# Substitutions in a minibinder against a Corynebacterium HEPN domain protein

The target was a SAV-6107-like HEPN domain-containing protein from Corynebacterium, possibly a single domain of it. Its site was a mostly helical surface with an adjoining loop, where lysines and arginines lay among hydrophobic side chains.

Target sequence: MHTNTSVVSATVSRASSAEGKRDRFLAAADGFLAQAHEELEAGREDVALEQAYLAALRIAGAVCATSPTIRKRKRLPTSAWDKLAITGADGKRWAGTFRQYSALRGRVVSGIQREVPAARVAELLGETERFYEFARPDFGTGAPLVA

Starting minibinder, 73 residues: SEEVEDALEEIEELAEEEPDEVPNAIEDFLDEYPDASEESLKTLKRILKRGGGTEARELLERIEEMIEEHDDQ

Folding the sequences together gives this model.
Amino acid sequence: MHTNTSVVSATVSRASSAEGKRDRFLAAADGFLAQAHEELEAGREDVALEQAYLAALRIAGAVCATSPTIRKRKRLPTSAWDKLAITGADGKRWAGTFRQYSALRGRVVSGIQREVPAARVAELLGETERFYEFARPDFGTGAPLVA
Amino acid sequence: SEEVEDALEEIEELAEEEPDEVPNAIEDFLDEYPDASEESLKTLKRILKRGGGTEARELLERIEEMIEEHDDQ
Repeated sequence: MHTNTSVVSATVSRASSAEGKRDRFLAAADGFLAQAHEELEAGREDVALEQAYLAALRIAGAVCATSPTIRKRKRLPTSAWDKLAITGADGKRWAGTFRQYSALRGRVVSGIQREVPAARVAELLGETERFYEFARPDFGTGAPLVA
Repeated sequence: SEEVEDALEEIEELAEEEPDEVPNAIEDFLDEYPDASEESLKTLKRILKRGGGTEARELLERIEEMIEEHDDQ
């Protein structure tokens, strides 16, 4: 039986709302990652770069969604990477990683850099997939995937 | 309230500086302020349409449904 836990969506106003938001963000990121892989295979490196970067933004949102540090702040940074950085030491490390790609994306979008190396997109995808694994609710538990 | 207005101003600034982050910020807003006024919802809708992309479509539908609920009383 594939038990659906949609009972959580019926009571949206509590801590389960934060987990629901994290899960929605991770699902969106998974979709962007799938699209990024397709676009990279098709040779559309600029589109793949954008899709991978959007995935990373969604994953950052997922980490922030369950962060007590974010919830406690009266004022939040406007940048996703600055916001991620205040979630803790791991968030700071991930933010540093993705700021490099933020700069690359900025150059591509502005037209300063026209070519996007496929190798750089593949690197971003790899980093984003590792970030996805970090953001999953069971990260670092050591628990087997077998129920 | 002034907290809601401040949050909307932050989202407006985000839309100017980092439009790709706006969908996440609007989701945060809607979760934090589930009773947002119709005026606030229309502001979010305007911001989202300005920065729109395919990733914003589901969020636009959510906002439009919330606006309709206000209109239906």

The binder made most of its contacts through helix 2, with others from helix 1 and the loop after helix 3. All structures and changes in binding described here came from computation, not experiment.

## Helix 2 and its flanks

Variant 1 combined Leu14His and Glu55Asp, and scored below the starting design. Leu14 in helix 1 had rested against target Thr78, and Glu55 in the loop against target Phe32. The variant could not be placed reliably on the target, so neither substitution could be singled out.

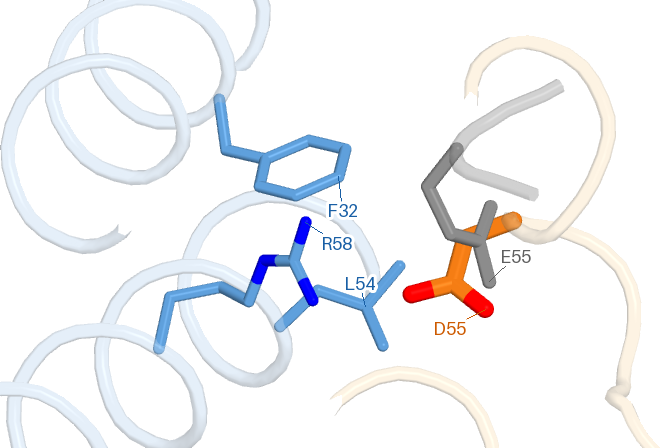
Glu55Asp near target Phe32, Leu54 and Arg58, with the old side chain gray, the new one orange and target residues blue. Throughout, dashed lines are the polar contacts of just the one model drawn; some don't hold up in repeat predictions, and the text doesn't count them.

Glu17Gln, Asp20Tyr, Asn24Tyr and Glu55Met, in variant 2, reduced predicted binding. Asp20 had formed a salt bridge with target Arg105, while Asn24 had hydrogen-bonded to target Arg58 and the backbone of target Leu57. No dependable pose emerged, perhaps because bulky tyrosines could not reproduce those short polar links.

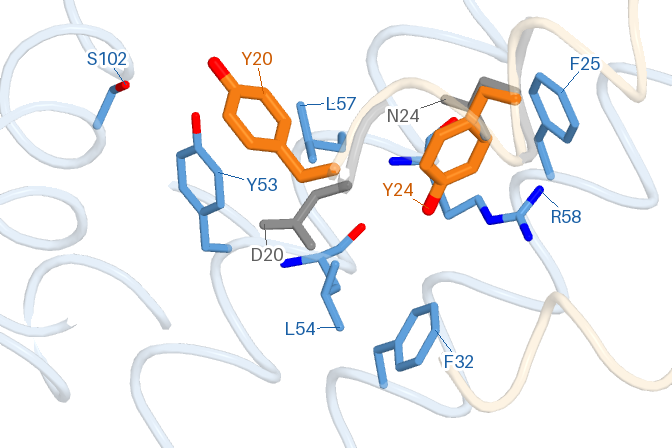
Asn24Tyr and Asp20Tyr laid onto the earlier pose, near target Tyr53, Leu54, Leu57 and Arg58.

Variant 3 carried Leu14Gln and Glu27Val and gave a predicted loss. Glu27 had paired with target Arg24 and lain against target Phe25. Valine cannot form that salt bridge, a plausible cost, although the binding mode was uncertain and position 14 had also changed.

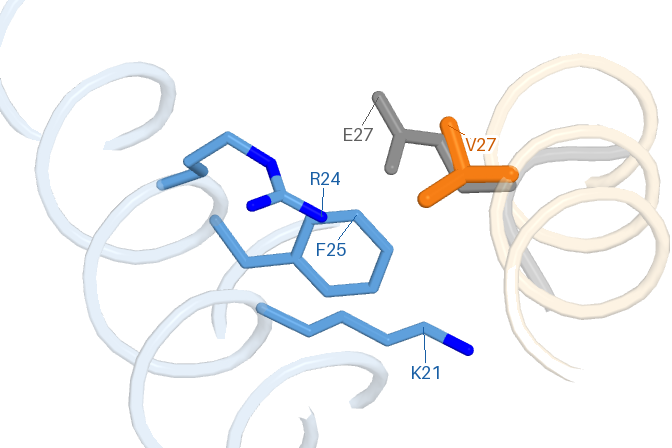
Glu27Val laid onto the earlier pose, beside target Lys21, Arg24 and Phe25.

With Glu10Trp and Glu27Asp, variant 4 scored below the starting design, which remained the current lead. Aspartate kept the charge but may have been too short to reach target Arg24. Glu10 had made no consistent contact, and without a trustworthy pose the tryptophan's effect was unknown.

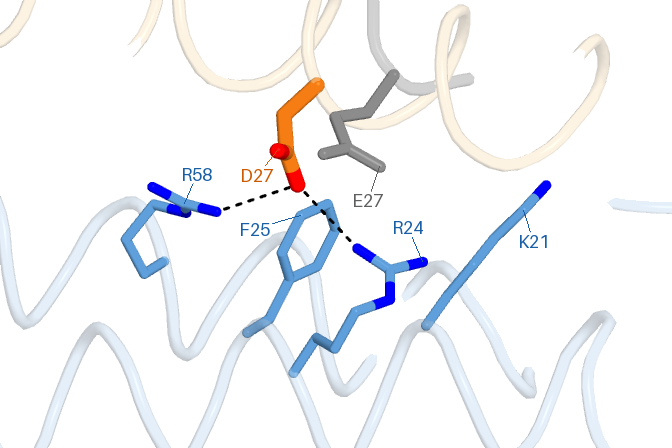
Glu27Asp with target Lys21, Arg24, Phe25 and Arg58.

Variant 5 introduced Pro23Tyr and Glu55Met, produced a large predicted gain and became the current lead. Met55 packed against both Phe32 and Arg58 of the target, where glutamate had met only the phenylalanine. Tyr23 found no lasting partner, whereas proline had grazed target Arg58, and Asp20 gained contact with target Tyr53. A flexible, nonpolar methionine may have suited the aromatic ring and the arginine's stalk, but its contribution was not isolated.

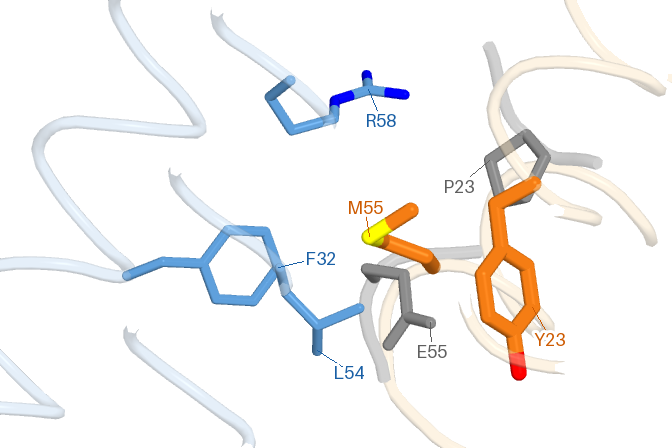
Glu55Met and Pro23Tyr with target Phe32, Leu54 and Arg58.

Glu10Lys, Leu14Ala, Ala25Glu and Glu27Arg, in variant 6, were predicted to weaken binding greatly. In the current lead, Glu10 hydrogen-bonded to target Thr78, which Leu14 also contacted and Ala25 brushed, while Glu27 bridged target Arg24 and Arg58. The variant had no clear placement. Repulsion between the new arginine and those of the target was one likely cause.

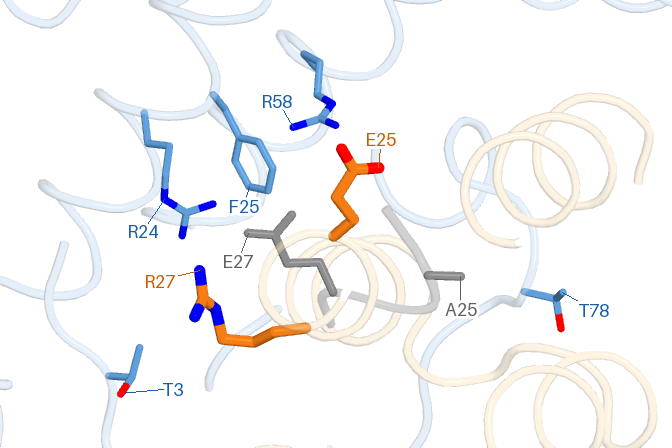
Glu27Arg and Ala25Glu with target Arg24, Phe25, Arg58 and Thr78.

Variant 7, with Leu14Lys, Glu27Leu, Asp28Leu and Met55His, scored far below the current lead. Leucines could replace neither the salt bridges of Glu27 nor those from Asp28 to target Lys21 and Lys83, and the nonpolar side chains at binder positions 14 and 55 were gone too. Poorer charge pairing may explain why no convincing complex was modelled.

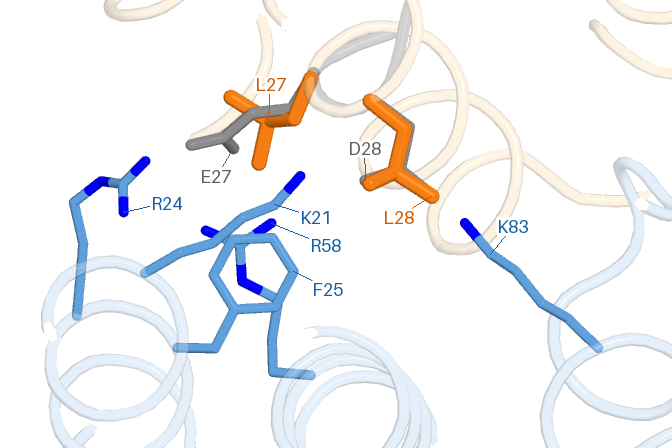
Asp28Leu and Glu27Leu laid onto the earlier pose, near target Lys21, Arg24, Arg58 and Lys83.

## The periphery and the loop facing target Phe32

Variant 8 paired Glu32Gln with Gly51Ala; predicted binding improved, and both were carried forward. Neither position held a steady contact before or after, so the contacts did not explain the gain. Alanine may have stabilized helix 3, since it favors helices more than glycine does.

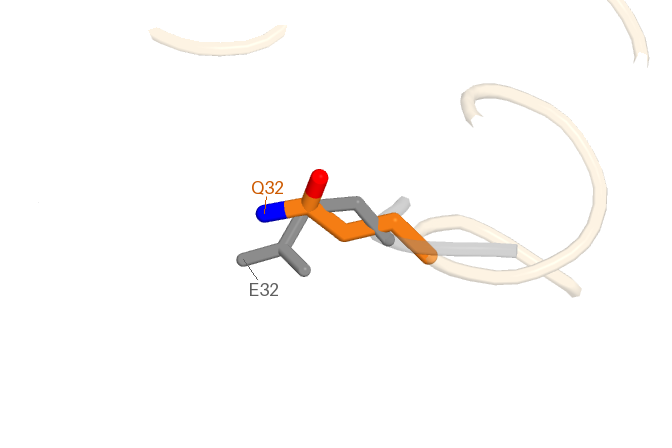
Glu32Gln, with no target residue near enough to be drawn.

Leu14His and Met55Asp gave variant 9 a large predicted loss. Leu14 had packed against target Thr78, and Met55 against target Phe32 and Arg58. Both became more polar, but the pose was too uncertain to show what happened to those contacts.

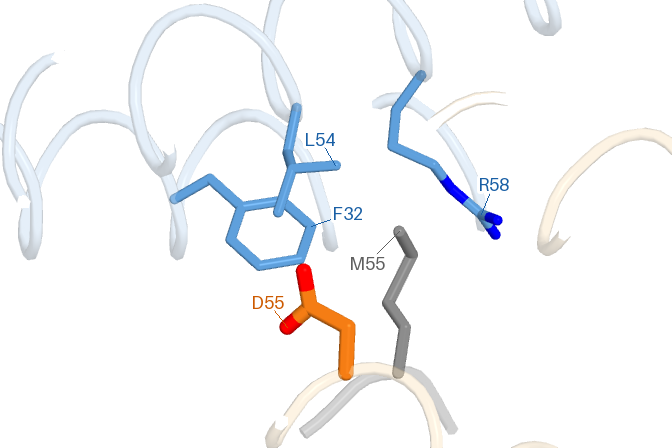
Met55Asp laid onto the earlier pose, beside target Phe32, Leu54 and Arg58.

Variant 10 combined Glu16Lys with Met55Asp and left predicted binding about unchanged, so it was not adopted. Position 16 stayed off the interface. Asp55 still touched target Phe32 and formed a salt bridge with target Arg58, while Glu27 lost its own bridge to that arginine, possibly an even trade. Binder Tyr23 shifted from target Leu54 to Arg58, and Asp20 no longer lay near the like charge of target Glu50.

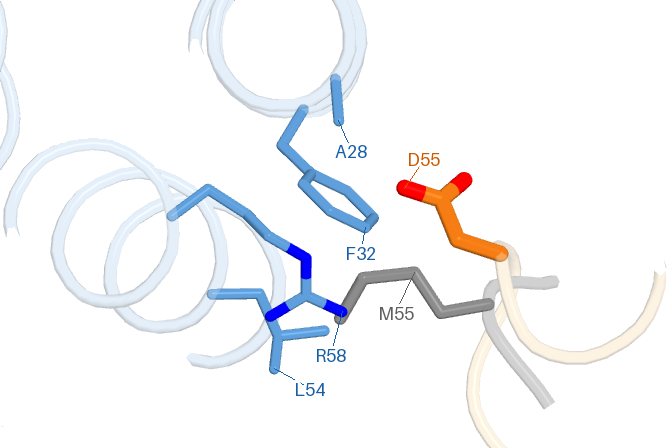
Met55Asp with target Ala28, Phe32, Leu54 and Arg58.

Glu13Lys and Thr54Pro were predicted to strengthen binding, making variant 11 the current lead. Neither position engaged the target consistently, before or after. The close approach of Asp20 to target Glu50 disappeared, though that had also happened in variant 10 without a net gain. Proline may instead have stiffened the loop carrying Met55.

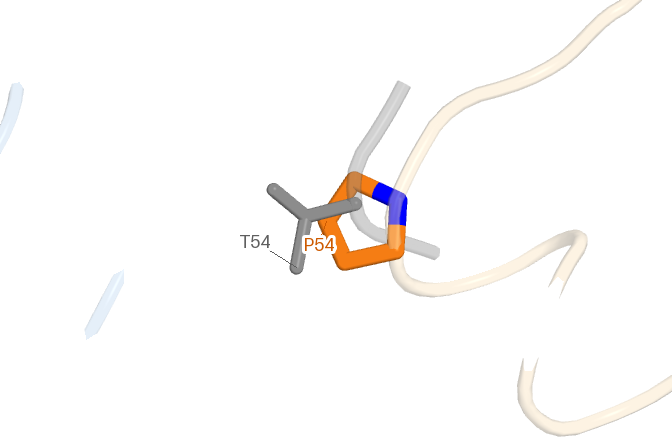
Thr54Pro, with no target residue within drawing range.

## The middle of helix 2

Variant 12 contained Glu3Ala, Asn24Asp and Met55Gln, and predicted binding was sharply reduced. Glu3 had no regular partner, whereas Met55 had lain against target Phe32, Leu54 and Arg58. No reliable pose was found. Aspartate lacks the amide hydrogens of asparagine, so it may have broken the bond from position 24 to the backbone of target Leu57.

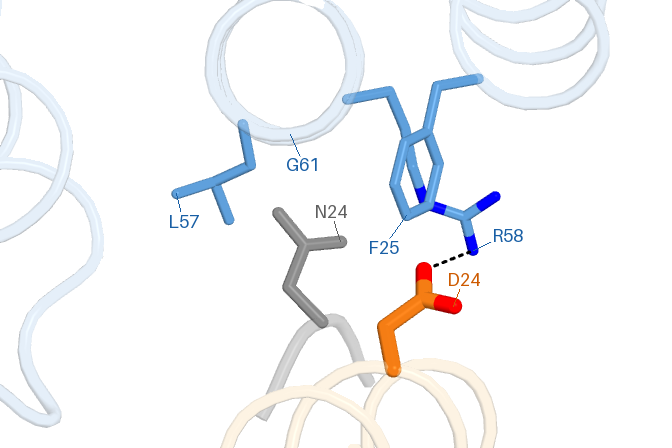
Asn24Asp with target Phe25, Leu57, Arg58 and Gly61.

Glu18Tyr, Asp20Glu, Asn24Glu and Leu59Met put variant 13 far below the current lead. Glu18 had only skimmed target Ser102, and Leu59 had no stable contact. Asp20, however, had sat against target Tyr53, Leu54 and Arg105. Longer side chains at binder positions 20 and 24 may have spoiled the polar geometry, though the uncertain placement left this unconfirmed.

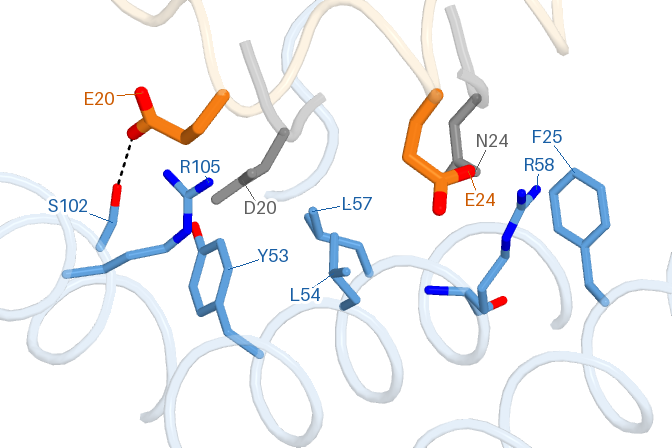
Asp20Glu and Asn24Glu with target Tyr53, Leu54, Leu57, Arg58 and Arg105.

## Around target Thr78 and Arg58

Variant 14 brought together Leu14His, Glu17Ser, Glu18His and Tyr23Pro, scored above the current lead and replaced it. His14 kept the contact with target Thr78 and extended it to Ser79. Ser17 and the restored Pro23 had no persistent partners, and His18 only brushed target Ser102. Elsewhere, Gln32 gained a hydrogen bond to the backbone of target Lys74, and Glu10 stopped packing against target Thr78. Histidine may have suited this polar loop, but its presence in variants 1 and 9 suggested that any benefit depended on the surrounding sequence.

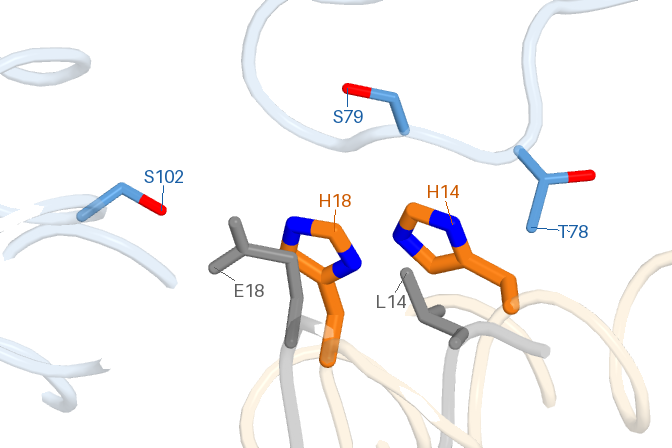
Leu14His and Glu18His with target Thr78, Ser79 and Ser102.

Tyr33Phe, Gly53Gln and Met55Asp, in variant 15, gave a predicted gain and were all kept. Asp55 packed against target Ala28 and Phe32 and again took over the salt bridge to target Arg58 from Glu27. Gln53 lightly touched target Leu54 and Arg58, while Phe33 made no regular contact. Asp20 shifted its packing from target Leu54 to Leu57 and gained a backbone hydrogen bond with target Arg58, which Pro23 now contacted too. Because earlier Asp55 variants had scored level or lower, the gain probably depended on the combination.

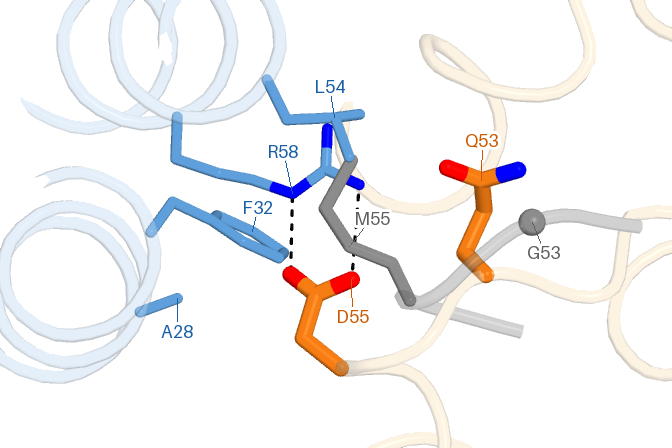
Met55Asp and Gly53Gln with target Ala28, Phe32, Leu54 and Arg58.

Variant 16 carried Asn24Leu and Asp31Tyr and was predicted to weaken binding. Leu24 fitted against target Phe25, Leu57, Arg58 and Gly61 but lacked the asparagine's hydrogen bonds. Tyr31 gave up a salt bridge with target Lys21 for packing against target Ser17, Ala18 and Arg71, with a hydrogen bond to the last. Gln53 also gained a hydrogen bond to target Arg58, while Asp28 lost its packing against target Lys83. The new contacts apparently did not repay those removed.

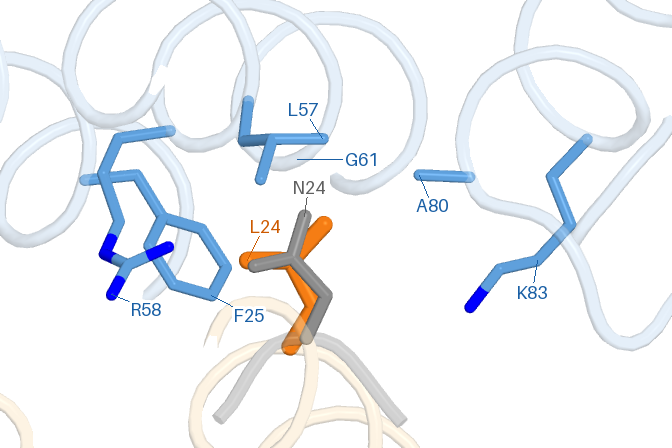
Asn24Leu with target Phe25, Leu57, Arg58 and Gly61.

In variant 17, Glu10Tyr and Ala25Gly caused a large predicted loss. Tyr10 lay against target Thr78 as glutamate had. Gly25 lost the alanine's faint contact with target Thr78 and Lys83, and His14 slipped off target Ser79. These small changes hardly explained the drop, but glycine may have destabilized helix 2.

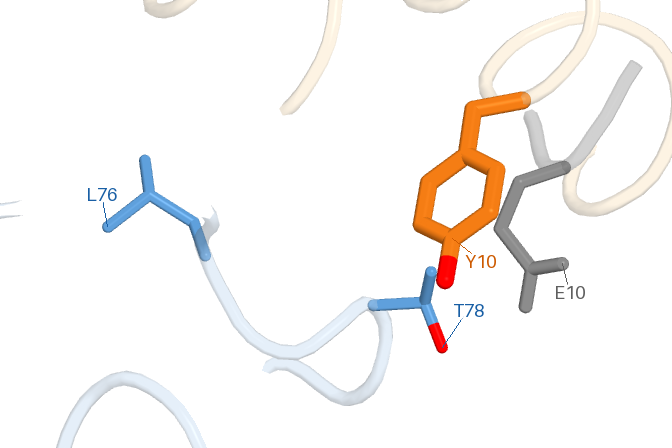
Glu10Tyr with target Leu76 and Thr78.

## The whole interface

Variant 15 was the best design overall, scoring far above the start with a confidently modelled interface. It retained Glu13Lys, Leu14His, Glu17Ser, Glu18His, Glu32Gln, Tyr33Phe, Gly51Ala, Gly53Gln, Thr54Pro and Glu55Asp.

Final sequence: SEEVEDALEEIEKHAESHPDEVPNAIEDFLDQFPDASEESLKTLKRILKRAGQPDARELLERIEEMIEEHDDQ

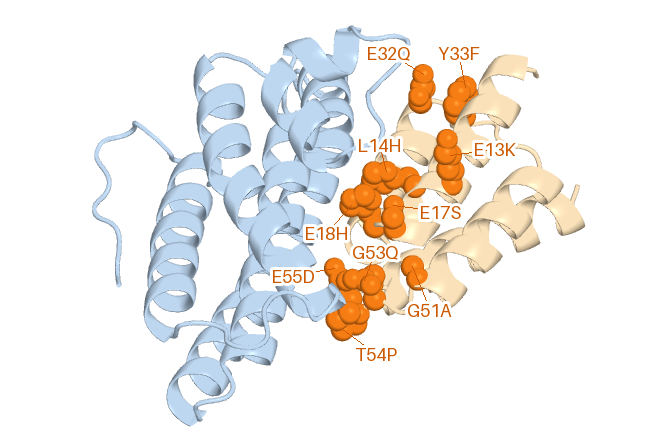
The final complex, with the target pale blue, the binder pale orange and side chains that differ from the start as orange spheres.

The predictions favored an acidic helix 2 against this basic site: Asp20 facing target Arg105, Glu27 facing target Arg24, Asp28 between target Lys21 and Lys83, and Asp31 beside target Lys21. Binder Glu21 and the amide of Asn24 added hydrogen bonds to the target backbone at Ala80 and Leu57, respectively, although Glu21 was never varied.

On the flanks, the predictions accepted leucine or histidine at binder position 14 against target Thr78, and methionine or aspartate at position 55 against target Phe32 and Arg58, depending on the remaining sequence. They disfavored variants that enlarged Asp20, replaced Asn24, shortened Glu27, removed the negative charges facing the target's basic residues or put glycine at position 25. Every variant carried several substitutions, so each of these preferences remained an inference.